# Shaping a minibinder for an HK97 gp10 family phage protein

A tyrosine sits on a loop beside a largely helical binding site in this alphaproteobacterial phage protein of the HK97 gp10 family. Its ring offers a packing surface and its hydroxyl a hydrogen bond. Nothing here is measured: all structures and effects on binding are computed.

Target sequence: MVDGIKALEKRLTKTIPEAIRKAASDAMEKGAQEVVDMMKRRVPRDTGELASTIGWTWGDAPKGSMVIGEVQNRKYNTMRIVIFAGSEKTRVGSRNQFQLARLLEFGTQEMGPKPFFFGSWRANKKRVRSRVTRAIREAIKRENGA

Starting binder, 73 residues: DRRRRRAALDRFMARLQERLAKEVAAHGGDKAAADSFFFLLMFVVSDDDDDDPDEQMEDAQDLFEDLIKLIKK

The two are predicted to dock like this:
Amino acid sequence: MVDGIKALEKRLTKTIPEAIRKAASDAMEKGAQEVVDMMKRRVPRDTGELASTIGWTWGDAPKGSMVIGEVQNRKYNTMRIVIFAGSEKTRVGSRNQFQLARLLEFGTQEMGPKPFFFGSWRANKKRVRSRVTRAIREAIKRENGA
Amino acid sequence: DRRRRRAALDRFMARLQERLAKEVAAHGGDKAAADSFFFLLMFVVSDDDDDDPDEQMEDAQDLFEDLIKLIKK
């Protein structure tokens, strides 16, 4: 009974087909994972657990992480994927005041930058966006033909 | 500069959101439905300063037109 009522309500209200939502979500996740994989390949290996902290999520990034996507998401406030590196366990300095991922990315007075994070995103971001747009358009065309 | 171009993108997206909401309402949808359709446009927008807002506006416009066809169906 409950499932039948929900199906009727869905038919009576103009809504986005689930196939389109899923196509968009799947393409975004695949793109995010490809970027994360590149970041993991480029991050210096002698940094212990840092590589294992690189990931993506639909929610909020781990506390203390370096992130892509946080600045603009609140203006549109619907759904966002964020890509992150680091956690509270990868902070360094005598008071744990520095995120190691950030020091590697931008360098210090004594260490030149070893970028792995923003450069990887820059190298892939246009391709990821094009893939997602194509997946959405193809899904819309299938629904329009149905 | 970049700040002006990003402000233009924000205004463009806000206009598309308004147009989507009107079209969804005209076809029996509610705010949640309108938000769902606008959510698809969010996939083509980036907050990265290195992204080209003009390309994003073009992609958003193209996708918006496809969504309008779907809504009118």

That tyrosine is the target's Y76. The binder's second helix lies against it and against the target's I16, I20, M28, M79 and I136, while its third helix reaches the target's I140 and N144. Each trial makes several swaps in the parent sequence, the best design so far. Swaps always refer to binder residues.

## The target's helical face

Trial 1 evaluates D47P/D51S/E55Q/L70A, which is predicted to hurt binding. The binder's L70 rests on the target's P17, E143 and N144, whereas alanine keeps only a backbone hydrogen bond to N144. Proline at binder position 47 loses touch with the target's Q72, and the pose shifts. Lost packing is a plausible cause, though three acidic side chains disappear too.

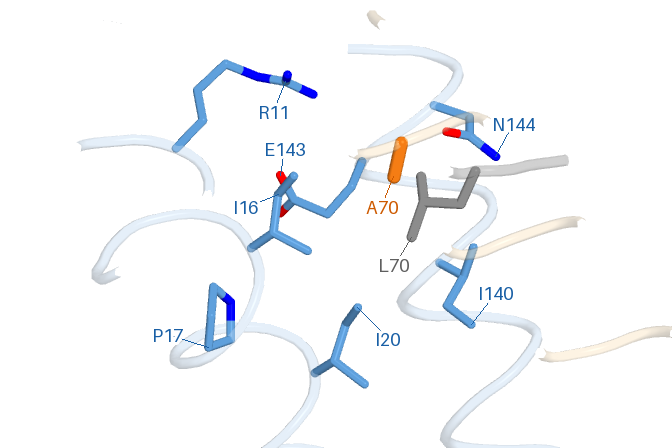
L70A near the target's P17, E143 and N144, with the old side chain gray, the new one orange and target residues blue. Here and below, any dashes link polar atoms that lie close in one sampled model; only those that persist from model to model count as bonds in the text.

Trial 2 makes L40Y/L67E/K73Y, and the computed verdict is strongly destabilizing for binding. In the parent sequence, L40 nestles against the target's I16, I20 and I136, L67 meets its I140, and K73 hydrogen-bonds to its backbone at E143 and N144. The variant cannot be placed reliably. A bulky ring and a charge may both be poor partners for those isoleucines.

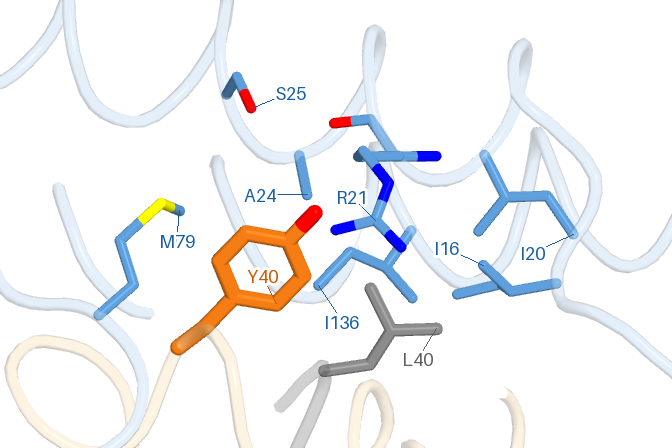
L40Y laid onto the earlier design's pose, beside the target's I16, I20 and I136.

## The tyrosine loop and nearby methionines

In trial 3, R6K/F39E/M42E presumably makes the binder superior to the parent sequence. The binder's F39 and M42 offer only packing, against the target's M79 and Y76 respectively. In a shifted pose, E39 still touches M79 and adds hydrogen bonds to the target's N73 and T78, while E42 forms a salt bridge with the target's R74. Glutamate seems to suit this loop because its carbon stem can pack while its tip finds polar partners. K6 makes no lasting contact. All three swaps carry forward.

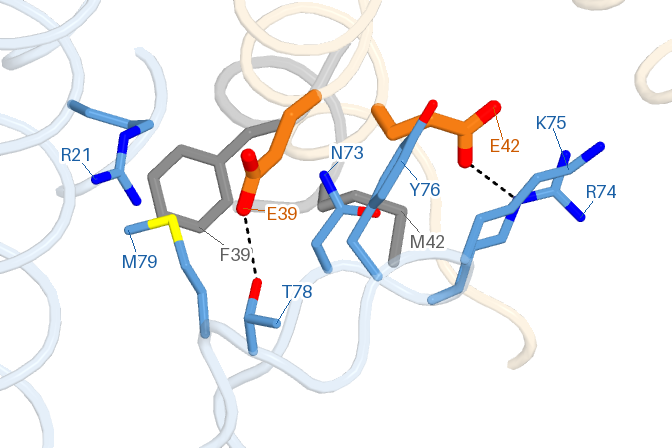
F39E/M42E beside the target's N73, R74, Y76, T78 and M79.

Carrying E39Q/E42S/F43L in trial 4, the binder probably binds about as well as the parent sequence. The salt bridge from position 42 to the target's R74 goes, but S42 hydrogen-bonds to the target's T78 and Q39 to its R21. Leucine at binder position 43 keeps the target's M79 and I136 while leaving A24, M28 and V132. Gains and losses may cancel, and the parent sequence stays.

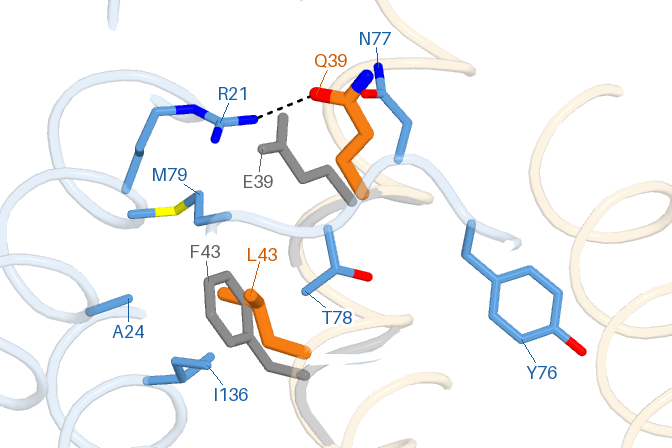
F43L/E39Q near the target's R21, T78, M79 and I136.

According to the model, A32E/F43L/D62G/K69A in trial 5 increases binding. L43 settles on the target's M28 and M79, a smaller footprint than phenylalanine's. Where the binder's D62 only grazes the target's R137, G62 hydrogen-bonds to it through the backbone. Elsewhere, the binder's E39 gains a hydrogen bond to the backbone of the target's M79, and its D51 pairs with the target's K125. E32 and A69 contribute little contact. No swap can be singled out, and all four enter the parent sequence.

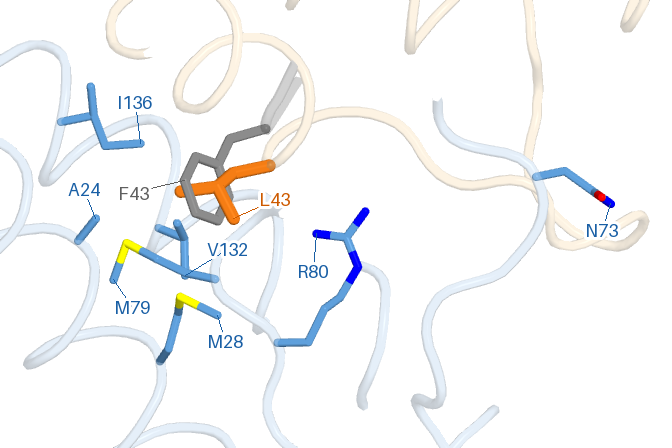
F43L among the target's A24, M28, M79 and I136.

Under K31V/S36A/F38L/E55T, trial 6, the interface is expected to weaken. The binder's A36 and L38 gain packing on the target's P17 and Y76. However, threonine cannot keep the salt bridge between binder E55 and target K126, and the hydrogen bond from E39 to the target's M79 also goes. The polar losses may outweigh the added packing.

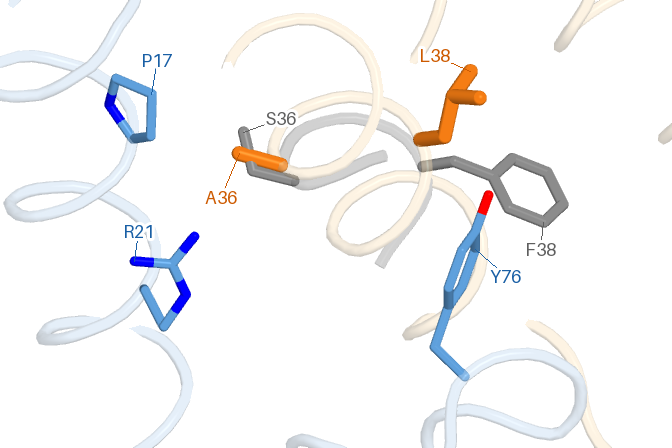
S36A/F38L beside the target's P17, R21 and Y76.

## Around the target's I136, R137 and I140

Trial 7 evaluates Q56L/L63V/F64H, which hurts predicted binding. Binder position 63 moves from the target's I136 to R137, L56 reaches the target's R129, and the salt bridge from binder D51 to target K125 breaks. Position 64 has no lasting target contact in either form, so any cost of histidine there would be indirect, perhaps through the binder's own packing.

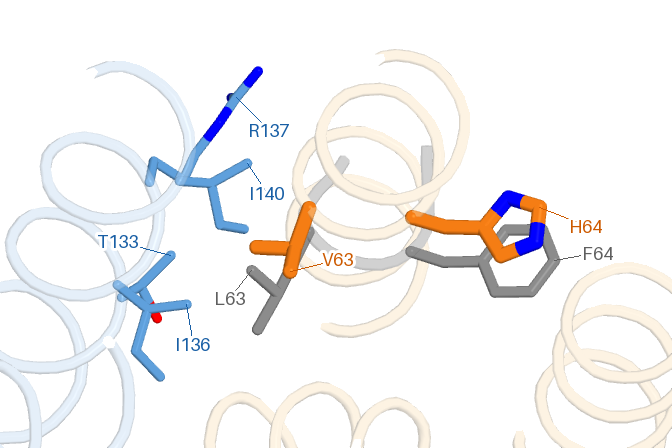
L63V/F64H near the target's T133, I136, R137 and I140.

Trial 8 makes D35N/L43F/K73R, with a computed verdict of destabilizing. Phenylalanine regains the target's A24, V132 and I136, but N35 gives up aspartate's hydrogen bond to the target's Y76. The binder's R73 also sits near the target's R11, where like charges may repel. A broader footprint at one position does not ensure a better design.

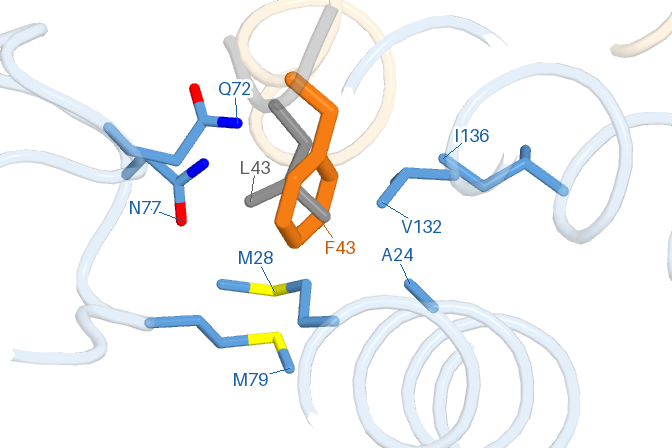
L43F among the target's A24, M28, M79, V132 and I136.

In trial 9, G28H/G62E/L63F presumably makes the binder far inferior to the parent sequence. E62 forms a salt bridge with the target's R137, and F63 spreads over its T133, I136 and R137. Meanwhile the binder's L43 and V44 lose the target's M28 and T133. The larger side chains may hold the second helix away from its seat, and H28 replaces a loop glycine that could matter to the fold.

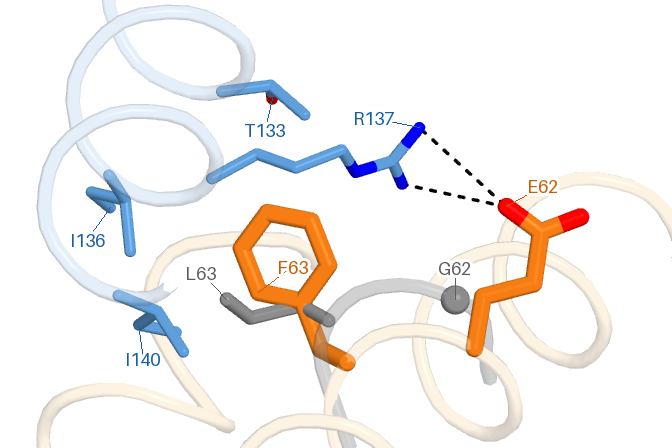
L63F/G62E against the target's T133, I136 and R137.

Carrying L63Q/L67M/L70N in trial 10, the binder is probably much weaker than the parent sequence. The three leucines cover the target's I136, I140 and N144, and without them no dependable pose emerges. Amides are costly to bury against isoleucine, which may explain the result.

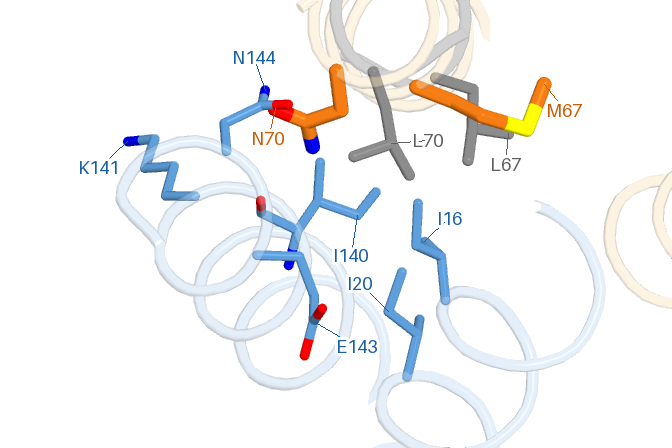
L70N/L67M laid onto the earlier design's pose, near the target's I140, E143 and N144.

## The basic patch and the rim

According to the model, L43V/D48N/A69L/K73L in trial 11 sharply decreases binding. Valine keeps the target's M79 but falls short of M28. N48 loses aspartate's salt bridge with the target's K125, and L73 loses the hydrogen bond to the backbone of the target's N144. Three separate parts of the interface are thinned at once.

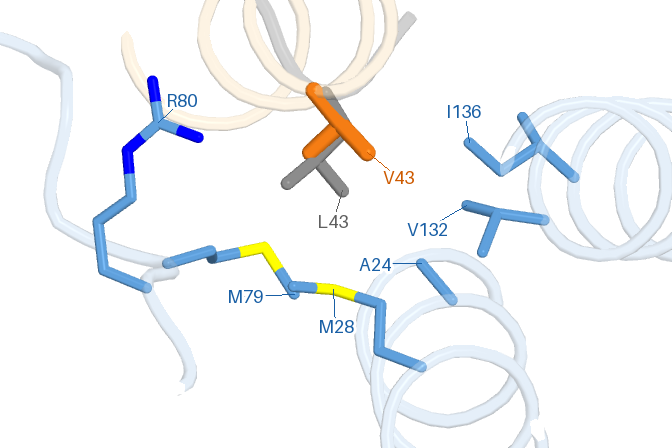
L43V near the target's M28 and M79.

Under Q17Y/D30Y/S46Q, trial 12, the modelled interface becomes weaker. Y30 and Q46 add packing on the target's E9 and R129, while Y17 finds no partner. The binder's E39 loses its hydrogen bond to the target's M79, and its D51 the salt bridge with K125. The new rim contacts apparently do not compensate.

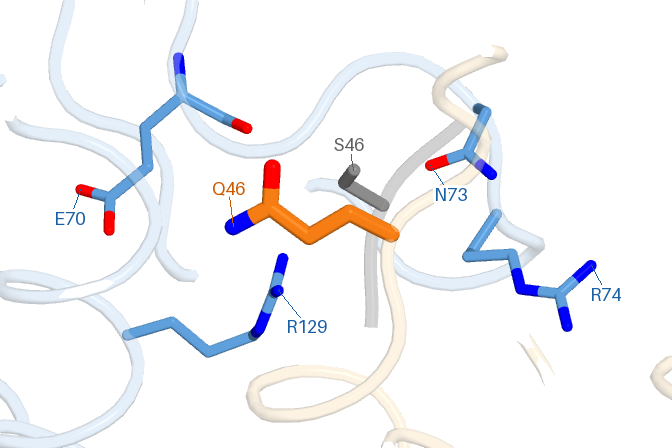
S46Q near the target's R74 and R129.

Trial 13 evaluates A33G/D50Y/K73Y, which is expected to hurt binding. The binder's D50 pairs with the target's R122 and K125, whereas tyrosine merely leans on its R129. Neighboring salt bridges from binder D48 and D51 break too, suggesting that the acidic loop works as a unit. Y73 touches the target's N144 without the former hydrogen bond, and G33 may loosen the second helix.

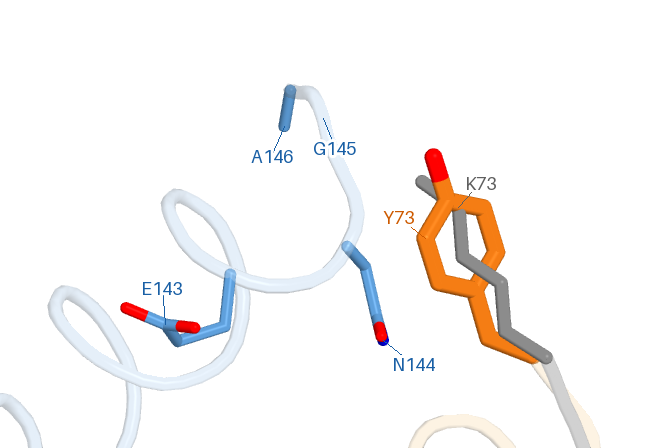
K73Y beside the target's E143, N144 and G145.

Trial 14 makes D50N/E55Q/L70R, and the predicted verdict is severely destabilizing. The amides remove the charges that pair with the target's R122, K125 and K126, and arginine replaces a leucine lying on the target's I140. The variant has no reliable placement, so poorer charge matching and lost nonpolar packing both remain suspects.

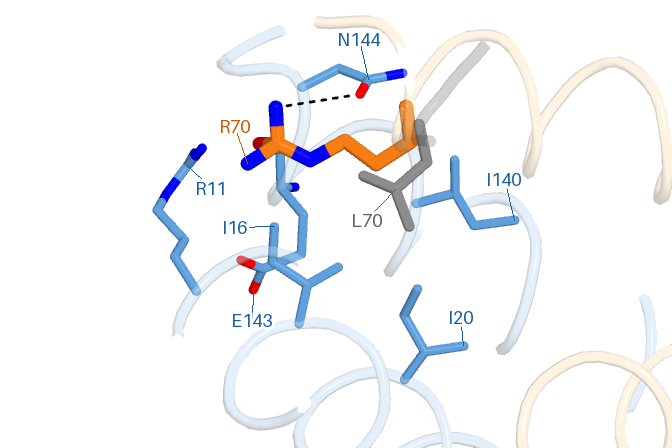
L70R near the target's R11, I140 and N144.

In trial 15, E32A/F38S/G62D presumably leaves the binder inferior to the parent sequence. D62 trades glycine's backbone hydrogen bond for a salt bridge with the target's R137, and S38 touches the target's Y76. The binder's E39 loses its hydrogen bond to the target's M79. These contacts do not clearly explain the result, but as in trial 9, an acid at 62 is not enough to help.

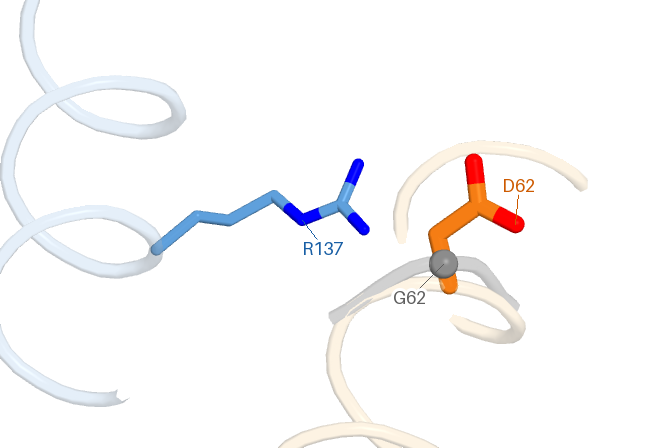
G62D beside the target's R137.

## The face beneath the second helix

Carrying E42L/L43Q/V45L in trial 16, the binder is probably far weaker than the parent sequence. L42 leaves the target's R74 for Y76 and T78. Q43 abandons the target's M28 and M79 for I136, and the pose shifts. A polar amide likely suits the methionine patch poorly.

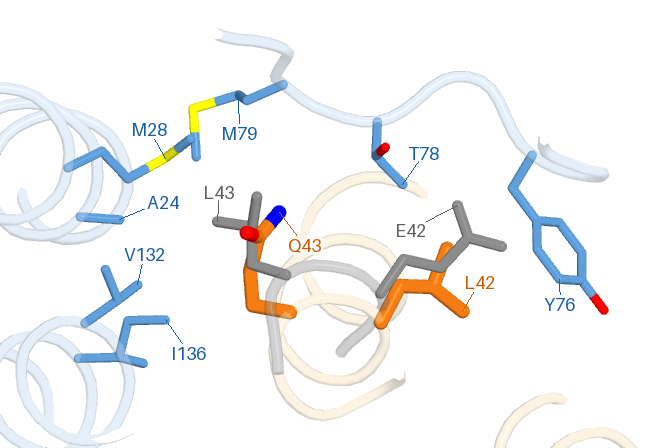
L43Q/E42L near the target's M28, Y76, T78, M79 and I136.

According to the model, S36E/L40I/L63V in trial 17 increases binding. The parent sequence's L40 only brushes the target's I20 and I136, while isoleucine packs against both and I16 as well. E36 skims the target's T15 and I16, and V63 again moves to the target's R137. The fit at 40 is a plausible contributor, though not isolated. L63V also appears in the unfavorable trial 7, and E39 again loses its hydrogen bond to the target's M79, so neither change decides an outcome alone. All three swaps carry forward.

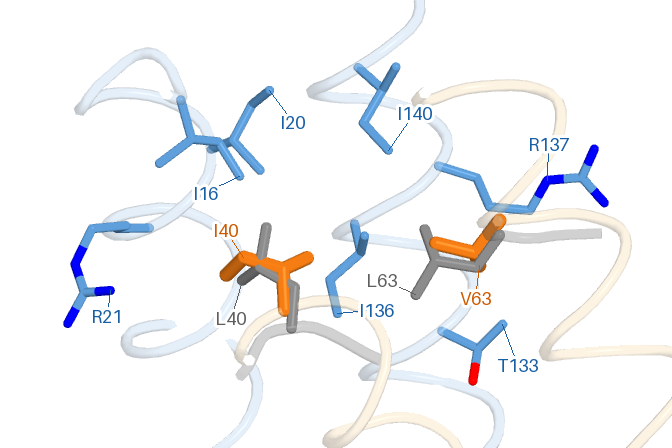
L40I/L63V against the target's I16, I20, I136 and R137.

Under E32L/F37N/L70Y, trial 18, the interface is predicted to weaken. N37 exchanges phenylalanine's packing on the target's T15 and I16 for a hydrogen bond to the backbone of its L12. Y70 hydrogen-bonds to the target's R11 but leaves P17 and I140. The new polar links seem a poor trade for that nonpolar cover.

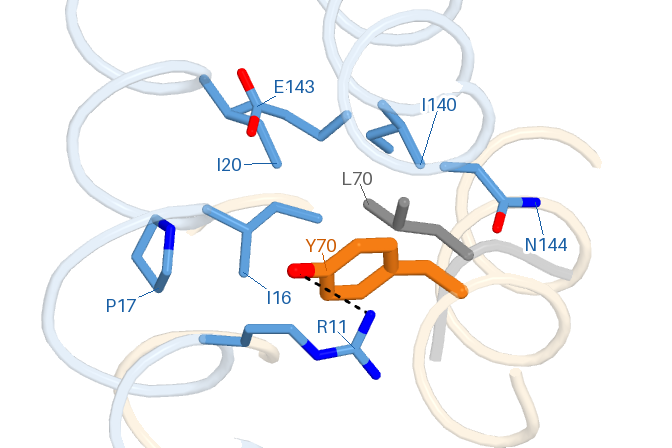
L70Y near the target's R11, P17, I140 and N144.

## What the target wants

The best design comes from trial 17 and is predicted to bind far better than the start, with a confidently modelled interface. It carries R6K/A32E/S36E/F39E/L40I/M42E/F43L/D62G/L63V/K69A.

Final binder: DRRRRKAALDRFMARLQERLAKEVAAHGGDKEAADEFFEILELVVSDDDDDDPDEQMEDAQGVFEDLIALIKK

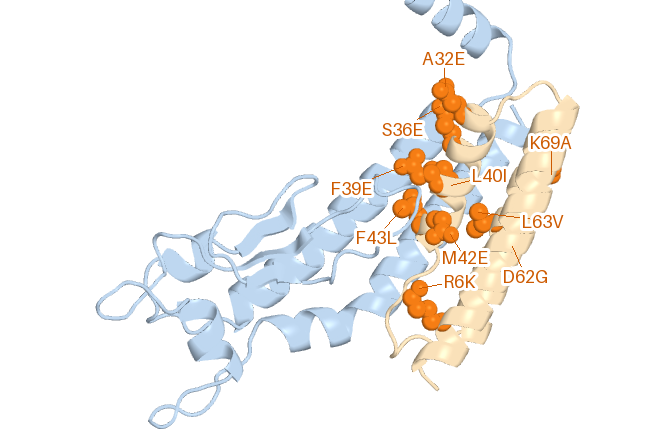
The final complex, with the target pale blue, the binder pale orange and side chains that differ from the start as orange spheres.

The predictions favor a nonpolar center of moderate size. The binder's I40 meets the target's I16, I20 and I136, its L43 covers M28 and M79, and its F37 lies on T15 and I16. On the third helix, they favor leucines at 67 and 70 against the target's I140, valine or leucine at 63, and glycine at 62. Lysine at binder position 73 hydrogen-bonds to the target's backbone at N144.

Around that center, the predictions favor acids. The binder's D35 and E39 engage the target's Y76, with E39 also reaching R21, and its E42 and D47 pair with R74. Binder D48, D50, D51 and E55 answer the target's K125, K126 and R129, and binder D66 pairs with R137.

Designs fare worse in the model when they neutralize the acids at 48, 50, 51 or 55, put polar residues on the nonpolar center, shorten 43 or 70, or add rings at 40, 63 or 70. Because every swap is tested alongside others, these patterns are firmer guides than the apparent effect of any single residue.